The surface covered by this antibody Fv consists of strands and an exposed loop, with a lysine-bearing patch alongside. It belongs to a bacterial protein containing a C-terminal B3-like DNA-binding domain of the type II restriction endonuclease NgoFVII. Each mutation's effect is inferred from a model's assessment of the interface, so structures and outcomes alike are computed, not measured.

Target: MPKKDDTYTVTLQKAHIEWGTHRHTNTRELIYGEGYIQIPSEYATKFNIYMSNKKGANIEYKCTSSDGTLTDVTLKASGSQGQDNLYAKQFQGSGNLKTIGSWYSKIKAKVGDKIKVTFTSSTSIYVEKL

Starting design: VH: QVQLVQSGAEVKKPGASVKVSCKASGYTNTNYFIHWVRQAPGQGLEWMGYIWVAAGITKYNEKFRGKATMTSDTSASTAYMELSSLRSDDTAVYYCARQKKNGRSAAYWGQGTTVTVSS VL: DIVMTQSPSTLSASVGDRVTITCKASQDVDKWVAWYQQKPGKAPKLLISDENKLASGVPSRFSGSGSGTEFTLTISSLQPDDFATYFCQQTFSVLRTFGQGTKLEIK

Predicted complex (target, then binder):
Amino acid sequence: MPKKDDTYTVTLQKAHIEWGTHRHTNTRELIYGEGYIQIPSEYATKFNIYMSNKKGANIEYKCTSSDGTLTDVTLKASGSQGQDNLYAKQFQGSGNLKTIGSWYSKIKAKVGDKIKVTFTSSTSIYVEKL
Amino acid sequence: QVQLVQSGAEVKKPGASVKVSCKASGYTNTNYFIHWVRQAPGQGLEWMGYIWVAAGITKYNEKFRGKATMTSDTSASTAYMELSSLRSDDTAVYYCARQKKNGRSAAYWGQGTTVTVSS
Amino acid sequence: DIVMTQSPSTLSASVGDRVTITCKASQDVDKWVAWYQQKPGKAPKLLISDENKLASGVPSRFSGSGSGTEFTLTISSLQPDDFATYFCQQTFSVLRTFGQGTKLEIK
Repeated sequence: MPKKDDTYTVTLQKAHIEWGTHRHTNTRELIYGEGYIQIPSEYATKFNIYMSNKKGANIEYKCTSSDGTLTDVTLKASGSQGQDNLYAKQFQGSGNLKTIGSWYSKIKAKVGDKIKVTFTSSTSIYVEKL
Repeated sequence: QVQLVQSGAEVKKPGASVKVSCKASGYTNTNYFIHWVRQAPGQGLEWMGYIWVAAGITKYNEKFRGKATMTSDTSASTAYMELSSLRSDDTAVYYCARQKKNGRSAAYWGQGTTVTVSS
Repeated sequence: DIVMTQSPSTLSASVGDRVTITCKASQDVDKWVAWYQQKPGKAPKLLISDENKLASGVPSRFSGSGSGTEFTLTISSLQPDDFATYFCQQTFSVLRTFGQGTKLEIK
């Protein structure tokens, strides 16, 4: 599990901001306004950032943003399906895949912007656009 | 209902310091932002910075970096703002204000603390 | 730094008048502007929260509008309780800034 003050920075890509349009398949229609916060594999392993459903668990991650428009919002950490993975690849809104995409819109986030993620506990994060 | 109660008026000499308190009552959740706002006599409002009380994370207006220090005590539901090396032009009313949950505006305000710096 | 410029600096009006106060931002702040009312010796009070939304408990004669760089606070029918100083604030940036204020006086 992560510790207080563990931190990483990610550079936003189109997939992170426009997740619903980027993950379109022949069985999944376009969904606008969806987004996620990437967890690079090096930091997932370094900090032991586990998937929310690791071994049948229900780990709830809490998120507060520097602008305050996310305040103690529940996120899920998810990863690859169909594998025995422990480590998460992204944070996303619990029960609402538009939670993070809406935040990106409110802060006018664009491709190339940097997001800093800081753990304030093992399951709490503070997020800011640099 | 959330209420913010600030410490009382202070009279200080140049070179001293002052620590203003802002106690939140009515609810014990520490997951909120406290902003500090200055108003010099006859002047408008000037944003000084904020603190996210739960983690003590701060953002400062550059004008007040090194002058103001914002802290919090979650067990007392209290935010603090300390002004160092006081000068006569630090004479003002200092407000604390709580940011609206899931918004950016300041929804609840303390009554203000008058700090007077005179020789 | 995002500069917020209010006009007019002082406004004289009578009870029942429709009044408008304008706030201009030095850059695009989307809809992230709030409006506050302050009476002498009192703390500011939130009137219009971000995104032009009326704050809880504020009379419906108050309204906010605008986006981008130009914002307006409107009082549709001025009441005696409305004579005060009004401030806009951009909340687009983490580093907030206020306008200089508009004093609304009885004519």

Numbering is sequential along each chain. Binder residues are marked heavy-chain or light-chain; the rest are the target's.

At the start, heavy-chain F33, Y50, W52 and I57 cover the region around target T64, S66 and Y126. Heavy-chain Q99, N102 and R104 hold the target loop from D67 to T71, while the light chain meets target K106 and K108.

Is heavy-chain F33->Q + Y50->S + R104->N + light-chain W32->D an improvement over the starting design?

Result: No, it is a large predicted step backward, and the start is kept. The mutations remove three aromatic rings and the arginine that forms a salt bridge with target D67. The model cannot place this design reliably, and no single mutation can be blamed.

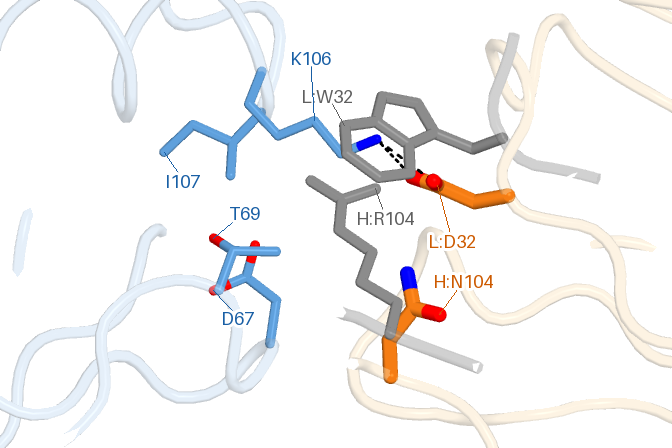
Heavy-chain R104->N and light-chain W32->D, old side chains in gray and new in orange, with target D67, T69, K106 and I107 in blue. These views use one predicted model apiece and draw its polar contacts as dashes; the text follows the consensus of the predictions, so the two can differ.

Does heavy-chain F33->L + I57->V + N102->D + light-chain F92->V confer improved recognition of the target?

Result: No, predicted recognition worsens sharply, with no dependable pose. Side chains resting against target T64, Y126 and K108 all shrink, and the amide that hydrogen-bonds to the T71 backbone becomes an acid. Looser packing or added charge near an acidic loop could be responsible.

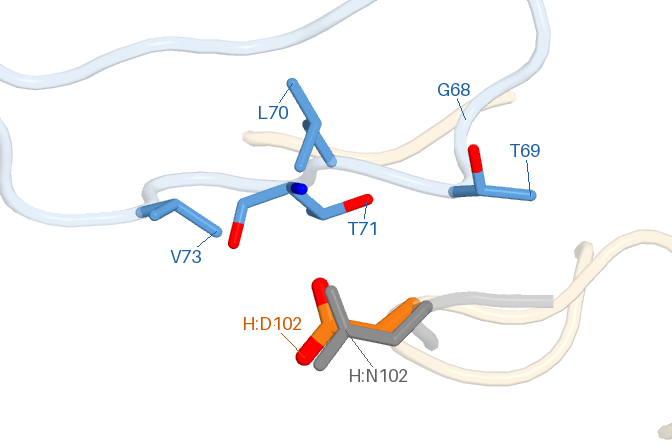
Heavy-chain N102->D, laid onto the earlier pose, with target G68 to T71 and V73.

What does heavy-chain Y50->F do to the strength of the complex?

Result: Nothing notable in the prediction, so tyrosine stays. Without the hydroxyl, hydrogen bonds to target Y126 and the S66 backbone vanish, and the ring only grazes those residues. Heavy-chain F33 gains contact with Y126, while heavy-chain N31 loses touch with D72. The hydroxyl appears dispensable.

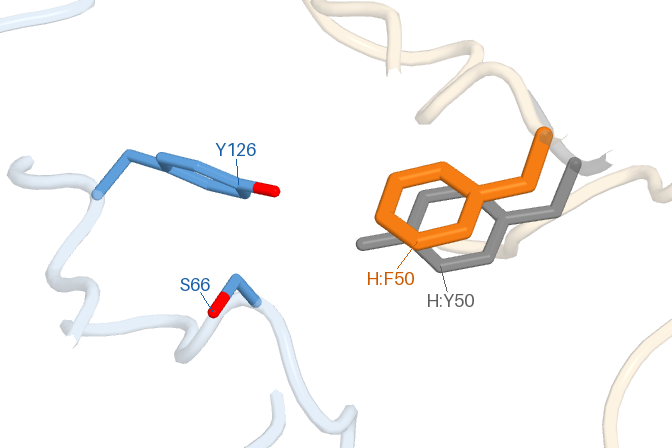
Heavy-chain Y50->F with target S66 and Y126.

How would you characterise the binding outcome of heavy-chain Q99->Y?

Result: Predicted binding is severely impaired. Glutamine hydrogen-bonds to the backbone of target D67, whereas the tyrosine design finds no convincing position. A bulky, rigid ring probably cannot fit where the slender amide reaches the loop.

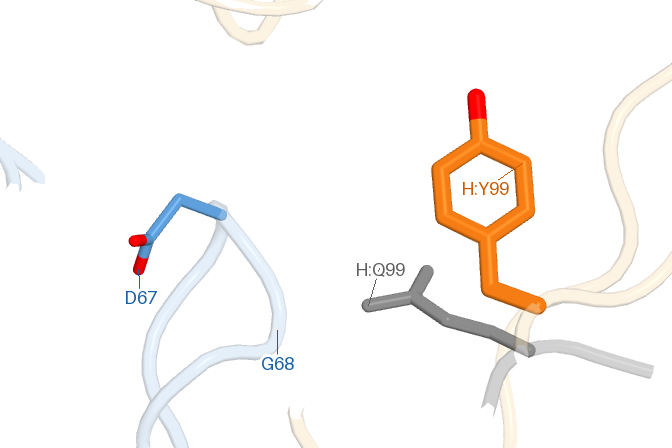
Heavy-chain Q99->Y with target D67 and G68.

Is heavy-chain F33->P an improvement over the best design so far, still the starting one?

Result: No, it is a major step backward in the model, and the pose becomes uncertain. Phenylalanine lies against target T64 and G68. Proline offers much less surface and may also distort the binder's backbone.

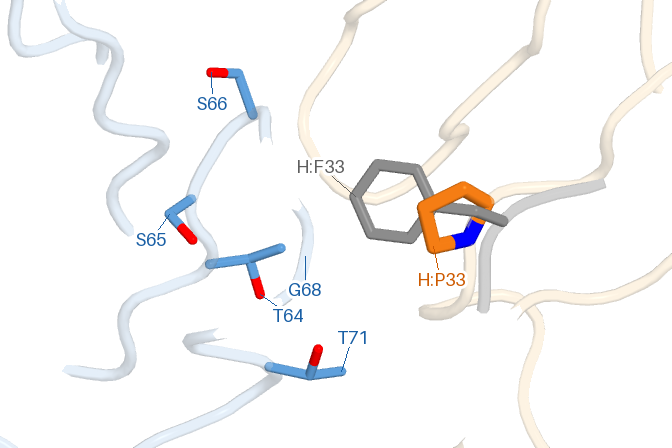
Heavy-chain F33->P, superimposed on the earlier pose, with target T64, S65, S66, G68 and T71.

Does heavy-chain A107->G improve recognition of the target?

Result: No; predicted recognition is essentially unaffected, and alanine stays. Neither residue at this CDR-H3 position makes lasting contact with the target, so the methyl group seems to matter little.

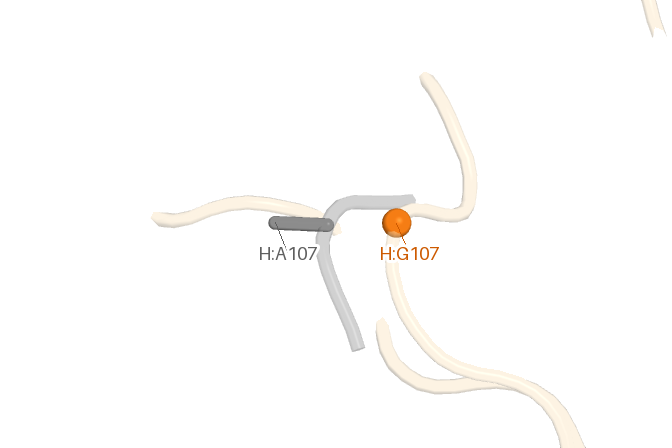
Heavy-chain A107->G, with no target residue close enough to draw.

What does heavy-chain Y50->R + N102->Q + light-chain W32->L + V94->A do to the strength of the complex?

Result: It greatly weakens the predicted complex, leaving no trustworthy pose. The original heavy-chain pair hydrogen-bonds to target S66, Y126 and T71, and the light-chain pair touches K106 and S66. With so much disturbed at once, the cause cannot be isolated.

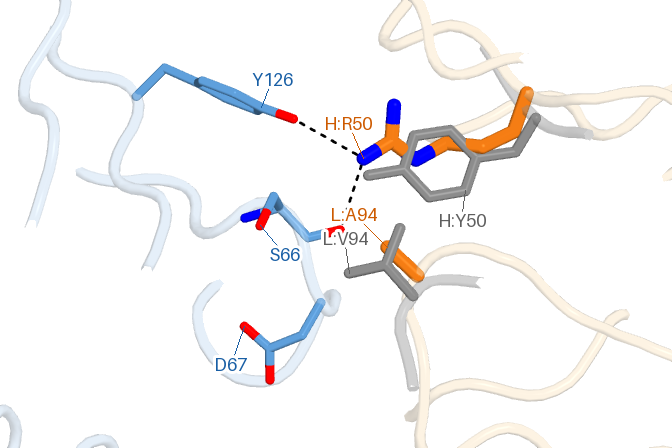
Heavy-chain Y50->R and light-chain V94->A with target S66, D67 and Y126.

What is the binding outcome of light-chain T91->I?

Result: Predicted binding improves, making this the best design so far. Neither side chain steadily touches the target, but heavy-chain N31 gains a hydrogen bond to target D72, and light-chain V94 now reaches D67. The more hydrophobic isoleucine may act indirectly, settling the binding loops from within.

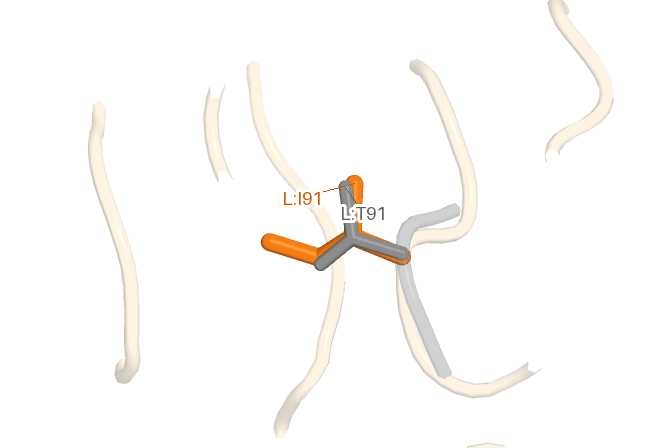
Light-chain T91->I, with no target residue within drawing range.

Is adding heavy-chain I57->V an improvement over the best design so far?

Result: No, it is a predicted step backward, and isoleucine stays. Valine still meets target Y126, but with one carbon fewer it may fit less snugly. Elsewhere, the hydrogen bond from heavy-chain N31 to D72 is lost.

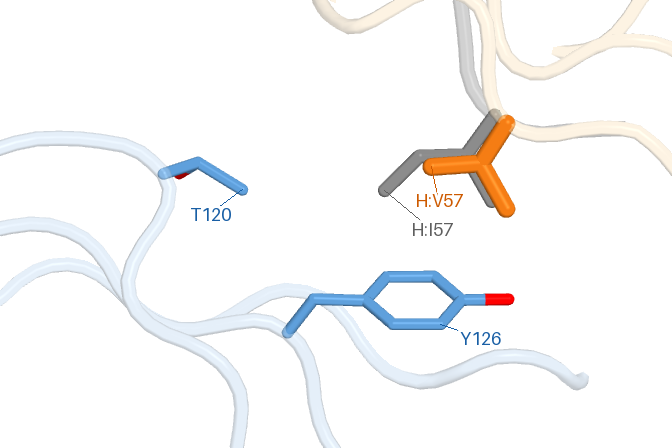
Heavy-chain I57->V with target T120 and Y126.

Does heavy-chain F33->E confer better recognition?

Result: No, modelled recognition is far worse, and no reliable pose emerges. A carboxylate replaces the ring that covers target T64 and G68. Burying charge is costly, but since uncharged proline also fares badly, losing the ring is the likelier common cause.

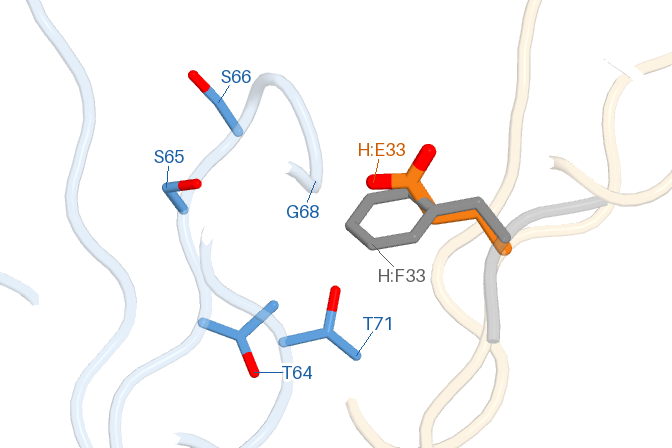
Heavy-chain F33->E, overlaid on the earlier pose, with target T64, S65, S66, G68 and T71.

What does heavy-chain N31->S do to the strength of the complex?

Result: It strengthens the predicted complex and is carried forward with light-chain T91->I. Asparagine both presses against target D72 and hydrogen-bonds to it; serine keeps only the bond. A smaller residue may sit more comfortably here, though the contacts alone do not explain the gain.

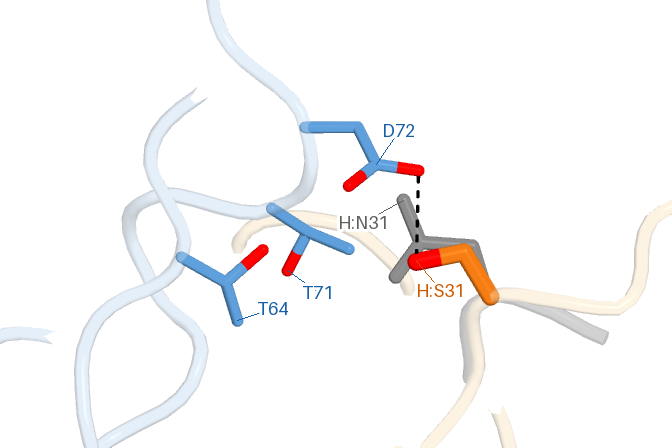
Heavy-chain N31->S with target T64, T71 and D72.

How would you describe the binding outcome of heavy-chain A106->L?

Result: Predicted binding is about unchanged, and the design is not adopted. Neither alanine nor leucine consistently reaches the target, so the extra bulk appears merely tolerated.

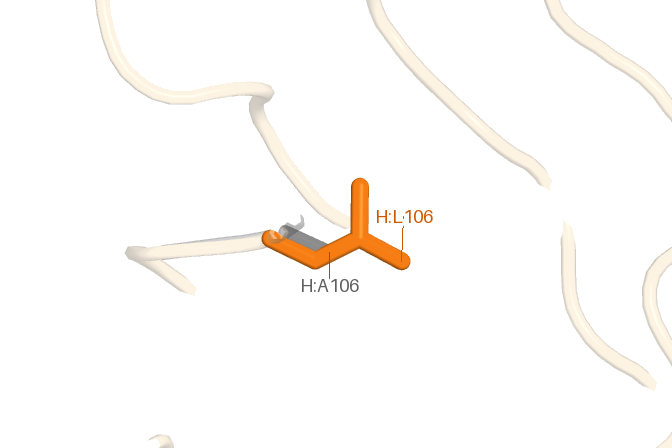
Heavy-chain A106->L, with no target residue near enough to show.

Is heavy-chain S31->A + W52->Y + A106->L + light-chain N52->L an improvement over the best design so far?

Result: Yes, it is a predicted improvement, and all four mutations are kept. Heavy-chain Y52 preserves tryptophan's packing against target T64 and Y126 and adds a hydrogen bond to T64. Heavy-chain A31 trades the hydrogen bond to D72 for simple contact, and neither leucine steadily meets the target. Elsewhere, heavy-chain F33 reaches Y126, heavy-chain K101 touches T71, and heavy-chain N102 bonds backbone to backbone with G68. Tyrosine plausibly suits this partly polar, partly aromatic patch, but the credit belongs to the group.

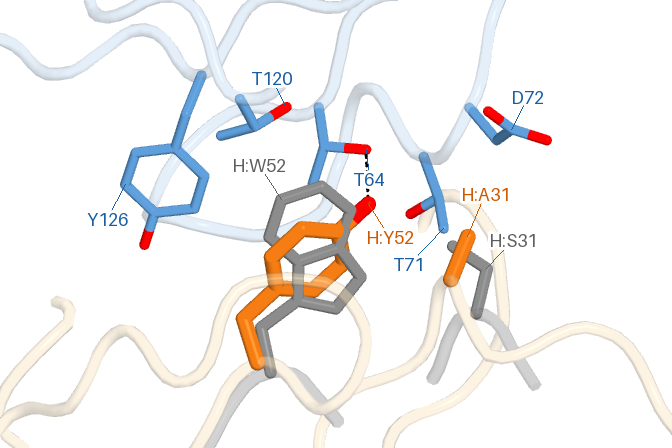
Heavy-chain W52->Y and S31->A with target T64, T71, D72, T120 and Y126.

Does heavy-chain A107->G confer improved recognition in this new background?

Result: No; computed recognition is again about the same, so alanine remains. As before, neither residue has a steady partner on the target.

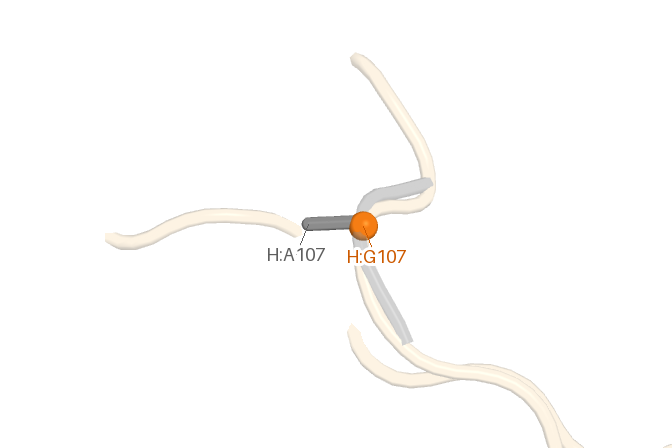
Heavy-chain A107->G, with no target residue close enough to appear.

What does heavy-chain K101->Q do to the strength of the complex?

Result: Nothing notable is predicted, and lysine is retained. Both side chains lean on target T71, suggesting that this contact does not need a positive charge.

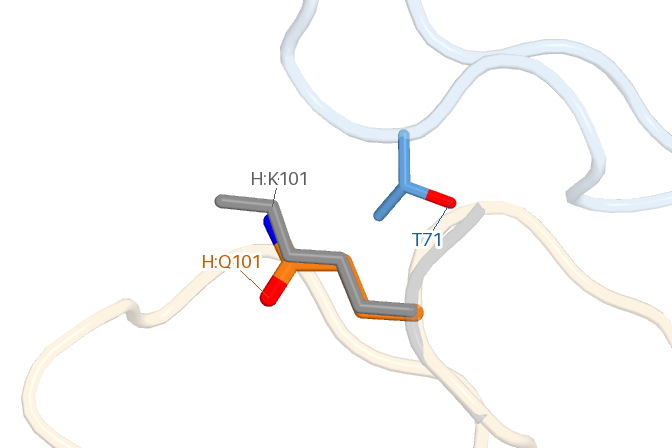
Heavy-chain K101->Q with target T71.

The best design overall is heavy-chain N31->A + W52->Y + A106->L + light-chain N52->L + T91->I. Its interface is modelled with confidence, and its predicted binding is far better than the start's.

Final design: VH: QVQLVQSGAEVKKPGASVKVSCKASGYTNTAYFIHWVRQAPGQGLEWMGYIYVAAGITKYNEKFRGKATMTSDTSASTAYMELSSLRSDDTAVYYCARQKKNGRSLAYWGQGTTVTVSS VL: DIVMTQSPSTLSASVGDRVTITCKASQDVDKWVAWYQQKPGKAPKLLISDELKLASGVPSRFSGSGSGTEFTLTISSLQPDDFATYFCQQIFSVLRTFGQGTKLEIK

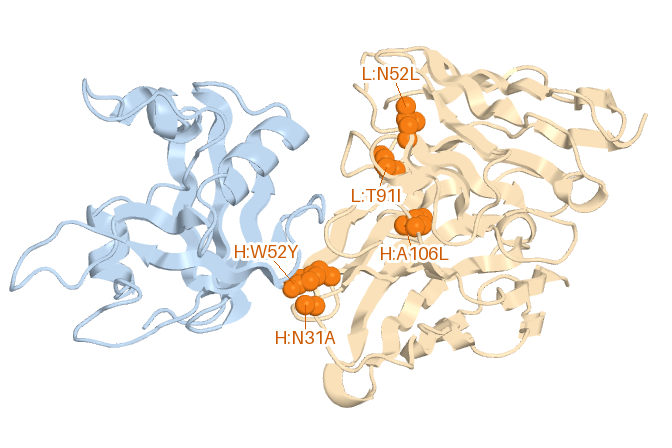
The whole final complex, target in pale blue and binder in pale orange, with side chains that differ from the start as orange spheres.

For this target, the predictions favor aromatic and hydrophobic cover over T64, G68 and Y126: phenylalanine at heavy-chain 33, tyrosine or phenylalanine at heavy-chain 50, and isoleucine over valine at heavy-chain 57. Heavy-chain Y52 fits here too, though it is tested only in combination. Along the target loop they favor slender polar side chains that bond to backbone, most clearly heavy-chain Q99, and a small heavy-chain residue 31 beside D72. Away from direct contact, light-chain I91 helps.

The best design also keeps heavy-chain N102 on the loop and light-chain W32 and F92 against target K106 and K108. Salt bridges join heavy-chain R104 to D67, heavy-chain K59 to E128 and light-chain D30 to K108, though none of these binder residues is tested alone. Above all, the predictions argue against removing the ring at heavy-chain 33, putting one at heavy-chain 99, or stripping several established contacts at once.